Designing a nanobody against a SnoaL-like protein

How can a binder cover hydrophobic side chains while satisfying the acidic groups among them? That is the problem at this site on a SnoaL-like domain-containing protein from Actinomycetes, where methionines and aromatic rings lie alongside aspartates and glutamate. The structures and binding effects described here are predictions, and none is an experimental observation.

Target sequence: MPGYVPTADDVASVLAWFDTYDALAAARDYEAMADVAVFPLNEVTDDGKGNASATQTDRAAYVAQMAQVMGGADDVKLETTRTPHFLSDSLVFVISDGTMTYQGETTPIRYGDLLLKTGGEWKFQTMVQGGWG

Starting nanobody: QVQLVESGGGSAQPGGSLRLSCAVSGSIFTIFRMGWFRQAPGKQRELVARINAVTGKINYADSVKGRFTISRDNGWNTVYLQSNSLKPEDSAVYYCNVVKVFFQVKVAYDYWGQGTQVTVSS

Structure prediction before any mutation:
């Protein structure tokens, strides 16, 4: 039995927010990307050996990290379905399922994000990416 | 920062073998793909072999298929290239490559080693 049952507007707000975020990332607008996260930002991954860990990043470090990672990186094509799982009207886990295509190779992927609402706006609190080995 | 250190290069006779190793240090989380490339003088860098970390799929260049074998350890700490039946045309600098992906920003980021020389006498 689910606890909180999101409205259609709840779901639409999260999906629209991701459309906006994806555009900021595509534009390499690192400051605007940071404006839609809370800090310290939590990043969670694993080591492929059965251990997971979290790292917290402040705003300045995040902007520097994004500039470094994205400045020399190739774009990849993600074809994903985002499924919001609301814990309340202001807390949502979003699971992204689909494929990534890079250099002609298509690979199944799954990752997650925790968003929170503050001041009426959705923001990243946690980014989750793992299972690669 | 991820660092890649190649070893195992050197000289060989035609028909000989070399085993290249690439030690991966630093954070190795979210590795998407690992591989080997090579560059001979006056030529462009070309793929030799790669492994997709998610699917396990391996790809070889036609020029090395059946002679070279790529493998890795369980923790992705080391990737290997077993190079058998070596030919003079295999002479090149061999580079280790690791690809990471950051899904939230939809980018792939490549890491490269410094290269190791393989020389097969003519």
């Amino acid at each position: 039995m689910p606890g909180y049952v999101p409205t259609a507007d709840d779901v639409a707000s999260v999906l629209a927010w991701f459309d906006t975020y994806d555009a900021l990332a595509a534009a390499r607008d690192y400051e605007a990307m940071a404006d839609v996260a809370v800090f310290p930002l939590n990043e969670v991954t694993d080591d492929g050996k059965g251990n997971a860990s979290a790292t917290q990043t402040d705003r300045a470090a995040y902007v520097a990290q994004m500039a470094q990672v994205m400045g020399g990186a190739d774009d990849v094509k993600l074809e994903t379905t985002r499924t919001p799982h609301f814990l309340s009207d202001s807390l949502v886990f979003v699971i992204s399922d689909g494929t990534m295509t890079y250099q002609g190779e298509t690979t199944p992927i799954r990752y997650g994000d925790l968003l929170l609402k503050t001041g009426g706006e959705w923001k990243f609190q946690t980014m989750v990416q793992g299972g690669w080995g | 920062q991820v660092q890649l250190v190649e070893s195992g290069g050197g000289s060989a006779q035609p028909g000989g073998s070399l085993r290249l190793s690439c030690a991966v240090s630093g954070s190795i989380f979210t590795i998407f793909r690992m591989g080997w490339f090579r560059q001979a003088p006056g030529k462009q860098r070309e793929l030799v072999a790669r492994i997709n970390a998610v699917t396990g799929k391996i790809n070889y260049a036609d020029s090395v298929k059946g002679r070279f074998t790529i493998s890795r350890d369980n923790g992705w700490n080391t990737v290997y290239l077993q190079s058998n039946s070596l030919k003079p045309e295999d002479s090149a600098v061999y580079y280790c490559n690791v690809v990471k992906v950051f899904f939230q920003v939809k980018v792939a980021y490549d890491y490269w080693g410094q290269g190791t020389q393989v020389t097969v006498s003519s």

Numbering runs sequentially along each chain, without an antibody scheme. CDR1, CDR2 and CDR3 are the nanobody's binding loops. Every mutation is in the binder, and each mutant is compared with the template, the best design so far.

1. What follows from N52G in CDR2 and K106S in CDR3? Result: The pair is predicted to be deleterious, and the template stays. Glycine loses the hydrogen bonds to target E105 and T107. Serine keeps the backbone bond to target V76 but gives up the salt bridge to D22. Lost polar contacts may explain the cost, though neither mutation is tested alone.

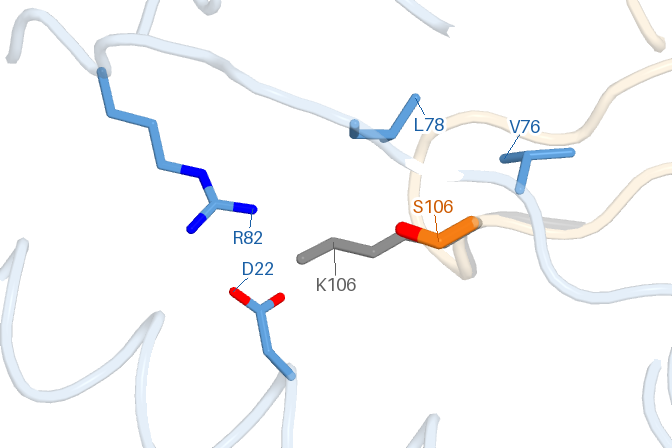
K106S beside target D22, V76, L78 and R82, with the old side chain gray, the new one orange and target residues blue. The close-ups each come from a single predicted structure, whose polar contacts are dashed; the discussion ignores those that don't recur across predictions.

2. How does R33F in CDR1 fare with V54I in CDR2? Result: This mutant is predicted to be beneficial and becomes the template. Phenylalanine lies against target Y102 and E105, while binder R50 takes over the old arginine's hydrogen bond to target Q103 and salt bridge to E105. Isoleucine keeps contact with target T107 but loses W132. The gain may come from adding packing while preserving the charge pair.

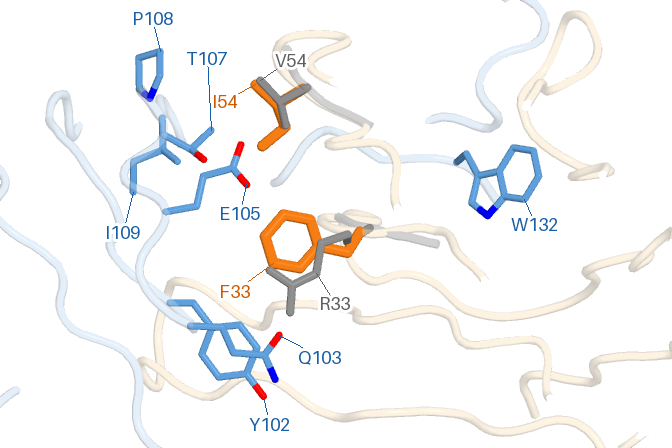
R33F and V54I with target Y102, Q103, E105, T107 and W132.

3. What if R50L in CDR2 joins V101R and Y109P in CDR3? Result: The prediction is strongly deleterious. Leucine cannot keep the salt bridge to target E105, arginine trades target M100 for Y111, Q129 and W132, and proline retains only V69 of the tyrosine's target partners. The binder also shifts, so the damage is hard to assign.

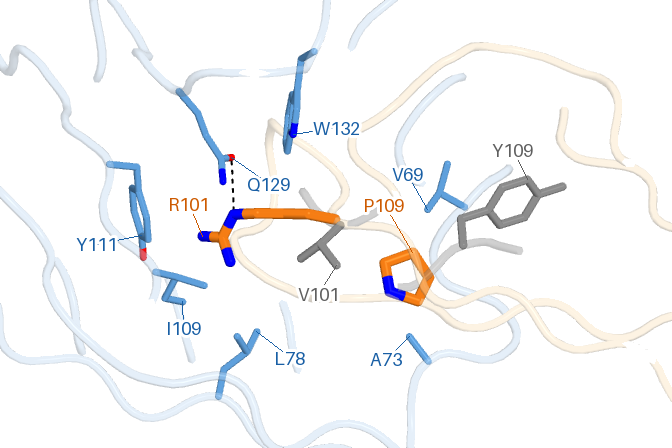
V101R and Y109P with target V69, A73, Y111, Q129 and W132.

4. What do G26Y and F33L in CDR1 do alongside F103D in CDR3? Result: They are predicted to be strongly deleterious. The tyrosine finds no lasting partner, leucine loses target Y102, and aspartate loses target L78 and M100 as the binder moves. Placing a carboxylate in hydrophobic surroundings probably costs more than its hydrogen bond to target Q129 repays.

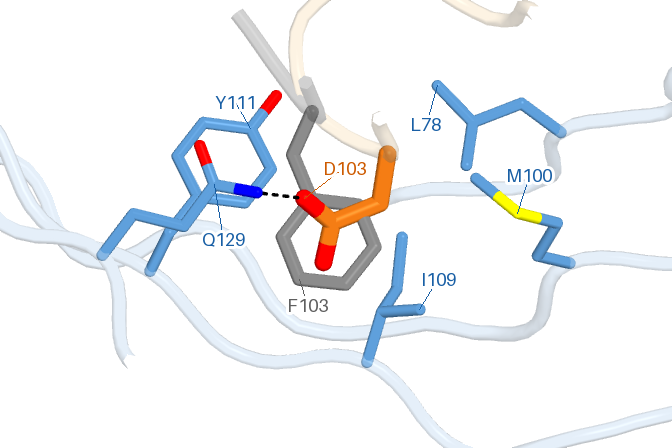
F103D among target L78, M100, I109, Y111 and Q129.

5. How does CDR3 respond to V105G and D110N? Result: A beneficial effect is predicted, and both enter the template. Valine rested on target M70, whereas glycine only grazes Y21, A25 and M70. Asparagine keeps the hydrogen bond to target Y102 while removing a negative charge near D74. Relief of that repulsion is a plausible cause, although the glycine may contribute.

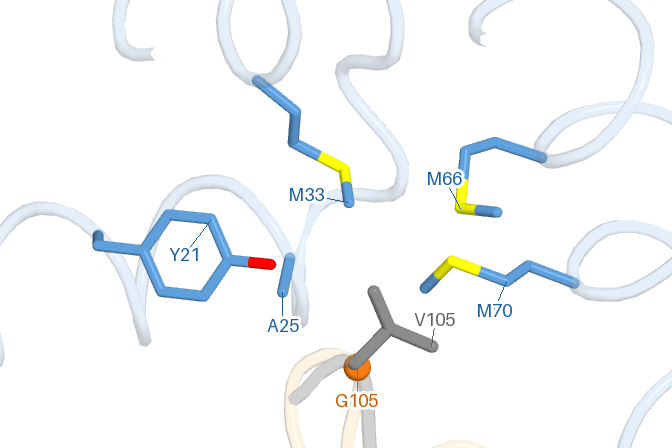
V105G near target Y21, A25 and M70.

6. What comes of T30N in CDR1 with Q104R and K106A in CDR3? Result: The set is predicted to be neutral and is not kept. Asparagine preserves a hydrogen bond to target Q129. Arginine forms a salt bridge with target D113, where glutamine made a hydrogen bond. Alanine gives up both attraction to target D22 and repulsion from R82, so gains and losses may cancel.

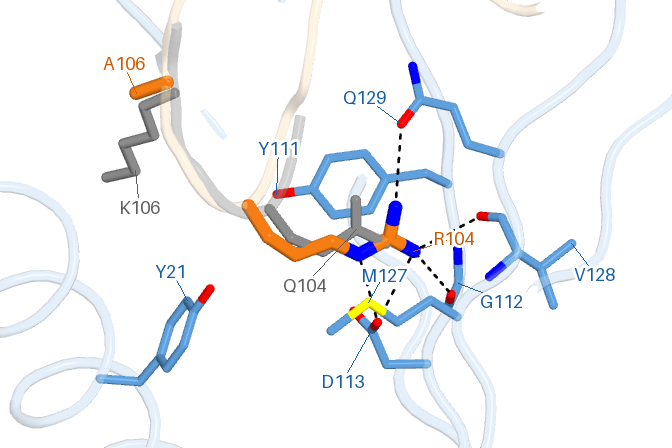
Q104R and K106A with target Y21, Y111, D113 and M127.

7. What is the effect of F102L, F103Y and Y109N, all in CDR3? Result: The prediction is neutral. Leucine still meets target M66 and M70 but loses M127, and the new tyrosine keeps most of the phenylalanine's partners. Asparagine exchanges some packing for a hydrogen bond to the backbone of target V69. Enough hydrophobic contact apparently survives.

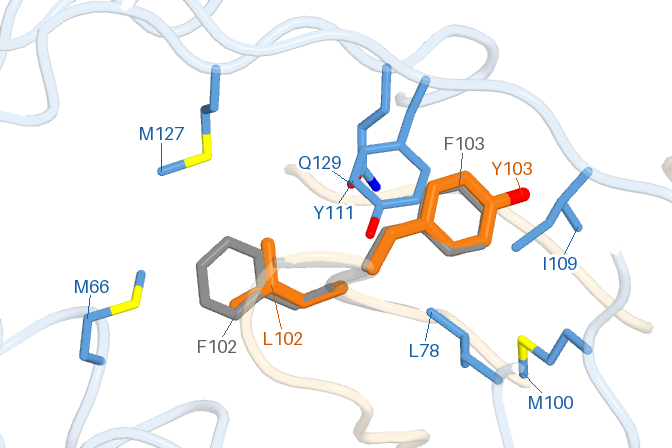
F102L and F103Y among target M66, M100, Y111, M127 and Q129.

8. What happens when T30N is paired with Y109K? Result: This mutant is predicted to be neutral. Binder position 30 moves its hydrogen bonding from target Q129 and G130 to T45. Lysine replaces the tyrosine's packing with hydrogen bonds to the target backbone at Q68 and G71, suggesting that this stretch accepts either kind of contact.

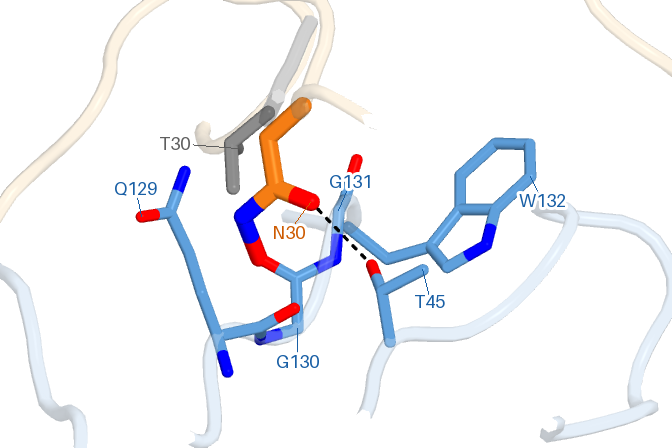
T30N near target T45, Q129, G130 and G131.

9. How does F32L in CDR1 combine with Q104D and Y109E? Result: The combination is predicted to be deleterious. Leucine keeps the same target partners, but aspartate brings a negative charge close to target D113, formerly a hydrogen-bond partner. Glutamate only brushes target V69, and the binder shifts. Repulsion between the aspartates is a likely contributor.

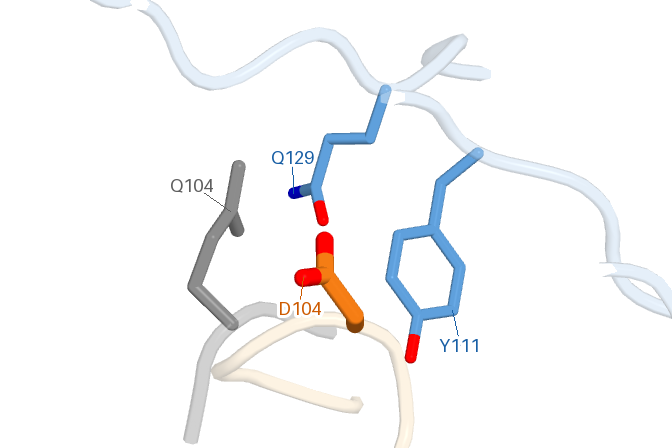
Q104D with target Y111 and Q129, the old binder overlaid on the new pose.

10. And if F32L comes with Q104R? Result: A neutral effect is predicted. Like phenylalanine, leucine covers target M100, Y102 and T107. Arginine pairs with target D113 and adds contact with Y21 and F124. Binder V101 and F103 lose their backbone hydrogen bonds to target Q129, which may offset the new salt bridge.

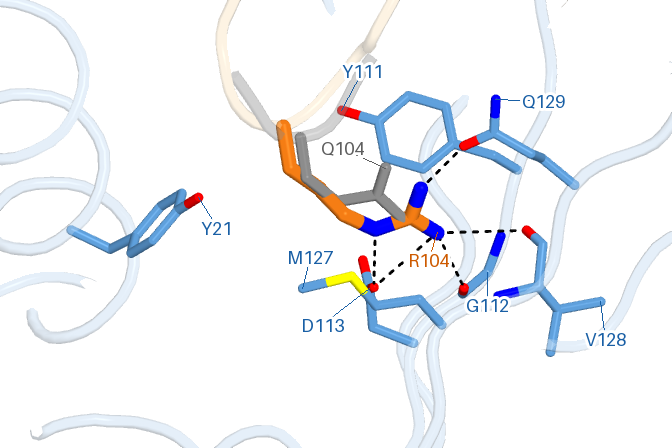
Q104R among target Y21, Y111, D113 and Q129.

11. What does Q104R do in the company of T30N? Result: Together they are predicted to be neutral. Arginine again forms a salt bridge with target D113, while asparagine touches target Q129 without the threonine's hydrogen bonds. The site seems to accommodate arginine with no clear preference over glutamine.

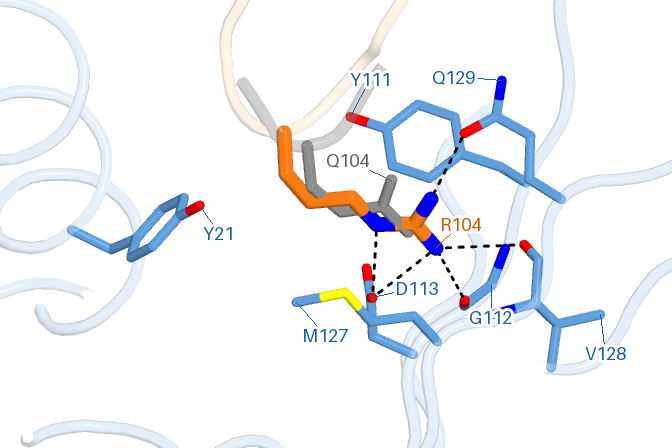
Q104R beside target G112, D113, M127 and V128.

12. How do F32L, Q104R and K106G fare together? Result: The predicted effect is neutral. Leucine keeps its contacts, and arginine pairs with target D113. Glycine loses target D22 and L78 and removes the charge near R82, yet holds the backbone bond to V76. The lysine side chain appears dispensable in this setting.

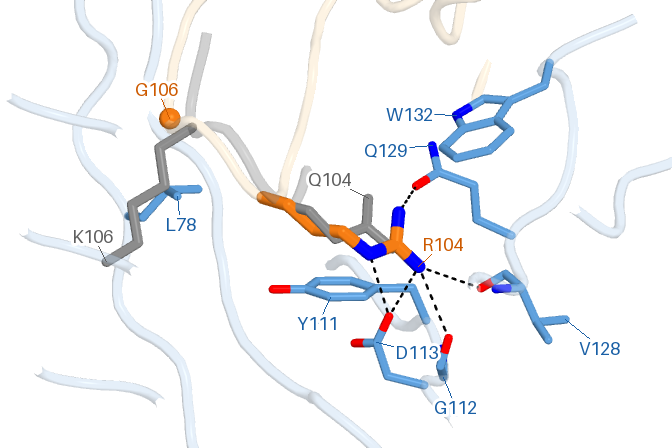
Q104R and K106G with target L78, Y111, D113 and Q129.

13. What about F29S in CDR1 with G105P and K106G? Result: These are predicted to be neutral. Serine meets target T45 instead of M66, V69 and W132. Proline settles against target A25, M33 and M70, while the new glycine loses the salt bridge to target D22 and the backbone bond to V76. The proline's packing may compensate.

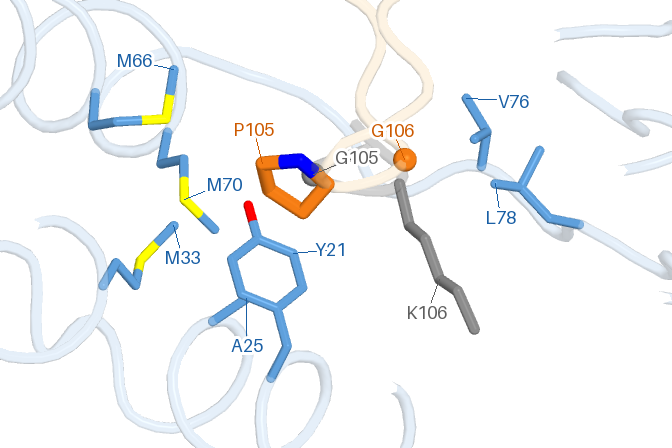
G105P and K106G near target A25, M33, M70, V76 and L78.

14. What follows from F29L, Y109K and N110W? Result: The mutant is predicted to be neutral. Leucine keeps only V69 of its three target partners, and lysine again bonds to the target backbone. Tryptophan preserves the hydrogen bond to target Y102 and adds contact with Q103, so a large uncharged side chain seems to fit here.

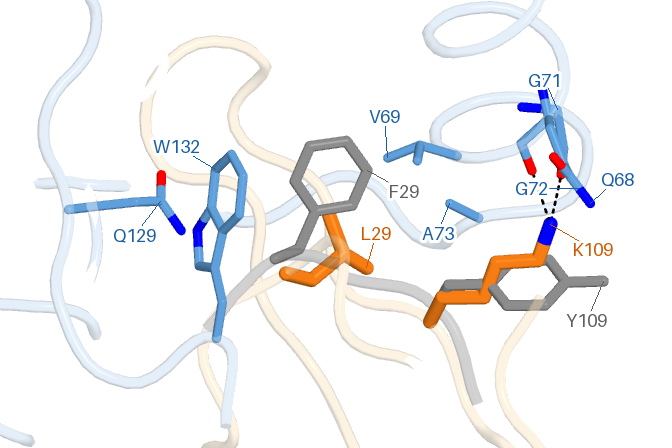
F29L and Y109K with target Q68, V69, G71, A73 and W132.

15. What happens with T30N, F32L and F103L? Result: The trio is predicted to be beneficial and is carried forward. Binder N30 hydrogen-bonds to target T45 and W132 in place of Q129 and G130. Binder L32 keeps its partners, and L103 exchanges target L78 and I109 for W132. Binder F29 now lies along target T45, D46 and D47. Joint repacking around target W132 may explain the gain, but no single mutation can claim it.

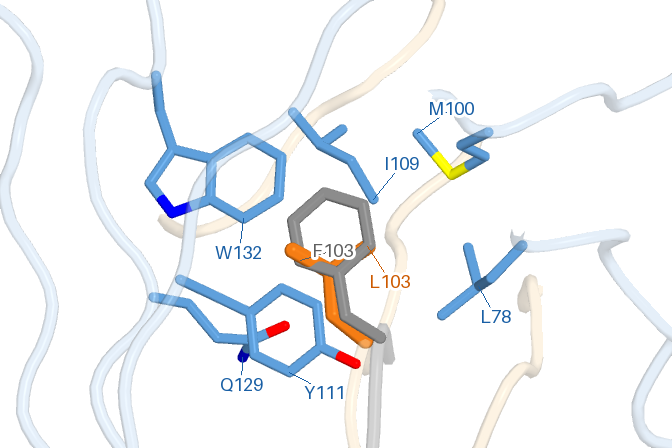
F103L among target L78, M100, I109, Y111 and W132.

16. How does F33R fare with R50F and T55D in CDR2? Result: A strongly deleterious effect is predicted, and the template stands. Arginine bonds to target Q103 but loses the ring's packing against Y102 and E105. Phenylalanine scarcely reaches target E105, and aspartate loses the threonine's contact with target P108. Neither binder position 33 nor 50 now supplies a salt bridge, which probably contributes.

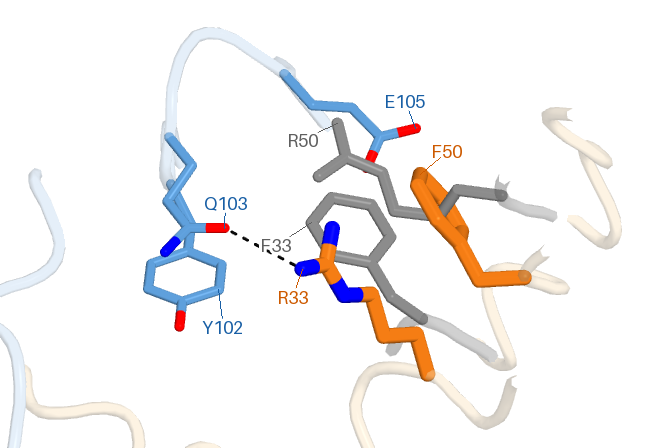
F33R and R50F beside target Y102, Q103 and E105.

The best design is mutant 15, which carries T30N, F32L, R33F, V54I, F103L, V105G and D110N. It is predicted to be far better than the start, with a confidently modelled interface.

Final sequence: QVQLVESGGGSAQPGGSLRLSCAVSGSIFNILFMGWFRQAPGKQRELVARINAITGKINYADSVKGRFTISRDNGWNTVYLQSNSLKPEDSAVYYCNVVKVFLQGKVAYNYWGQGTQVTVSS

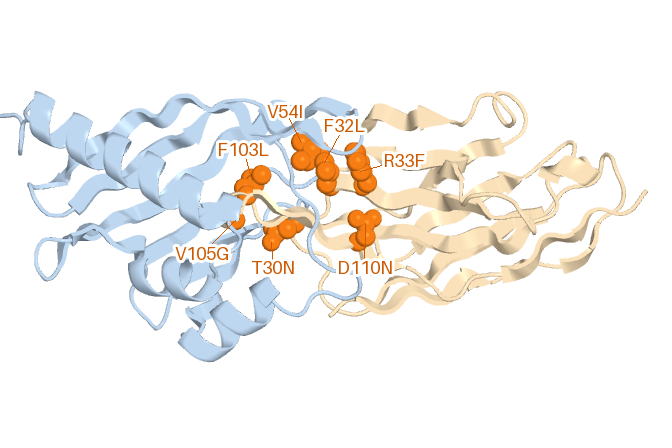
The final complex, with the target pale blue, the binder pale orange and side chains that differ from the start as orange spheres.

What does this target want? The predictions favor hydrophobic side chains at binder positions 101 to 103, against target M66, M100, Y111, M127 and W132, followed by glutamine or arginine at 104 to engage target D113. They also favor leucine or phenylalanine at binder 32 and phenylalanine at 33, against target Y102, with binder R50 and N52 supplying polar partners for target E105. An uncharged hydrogen-bonding residue suits binder 110, while positions 29, 106 and 109 tolerate some variety. Judging from combined mutations, the changes to avoid are aspartate at binder 103 or 104, arginine at 101 with proline at 109, and loss of the polar contacts to target E105.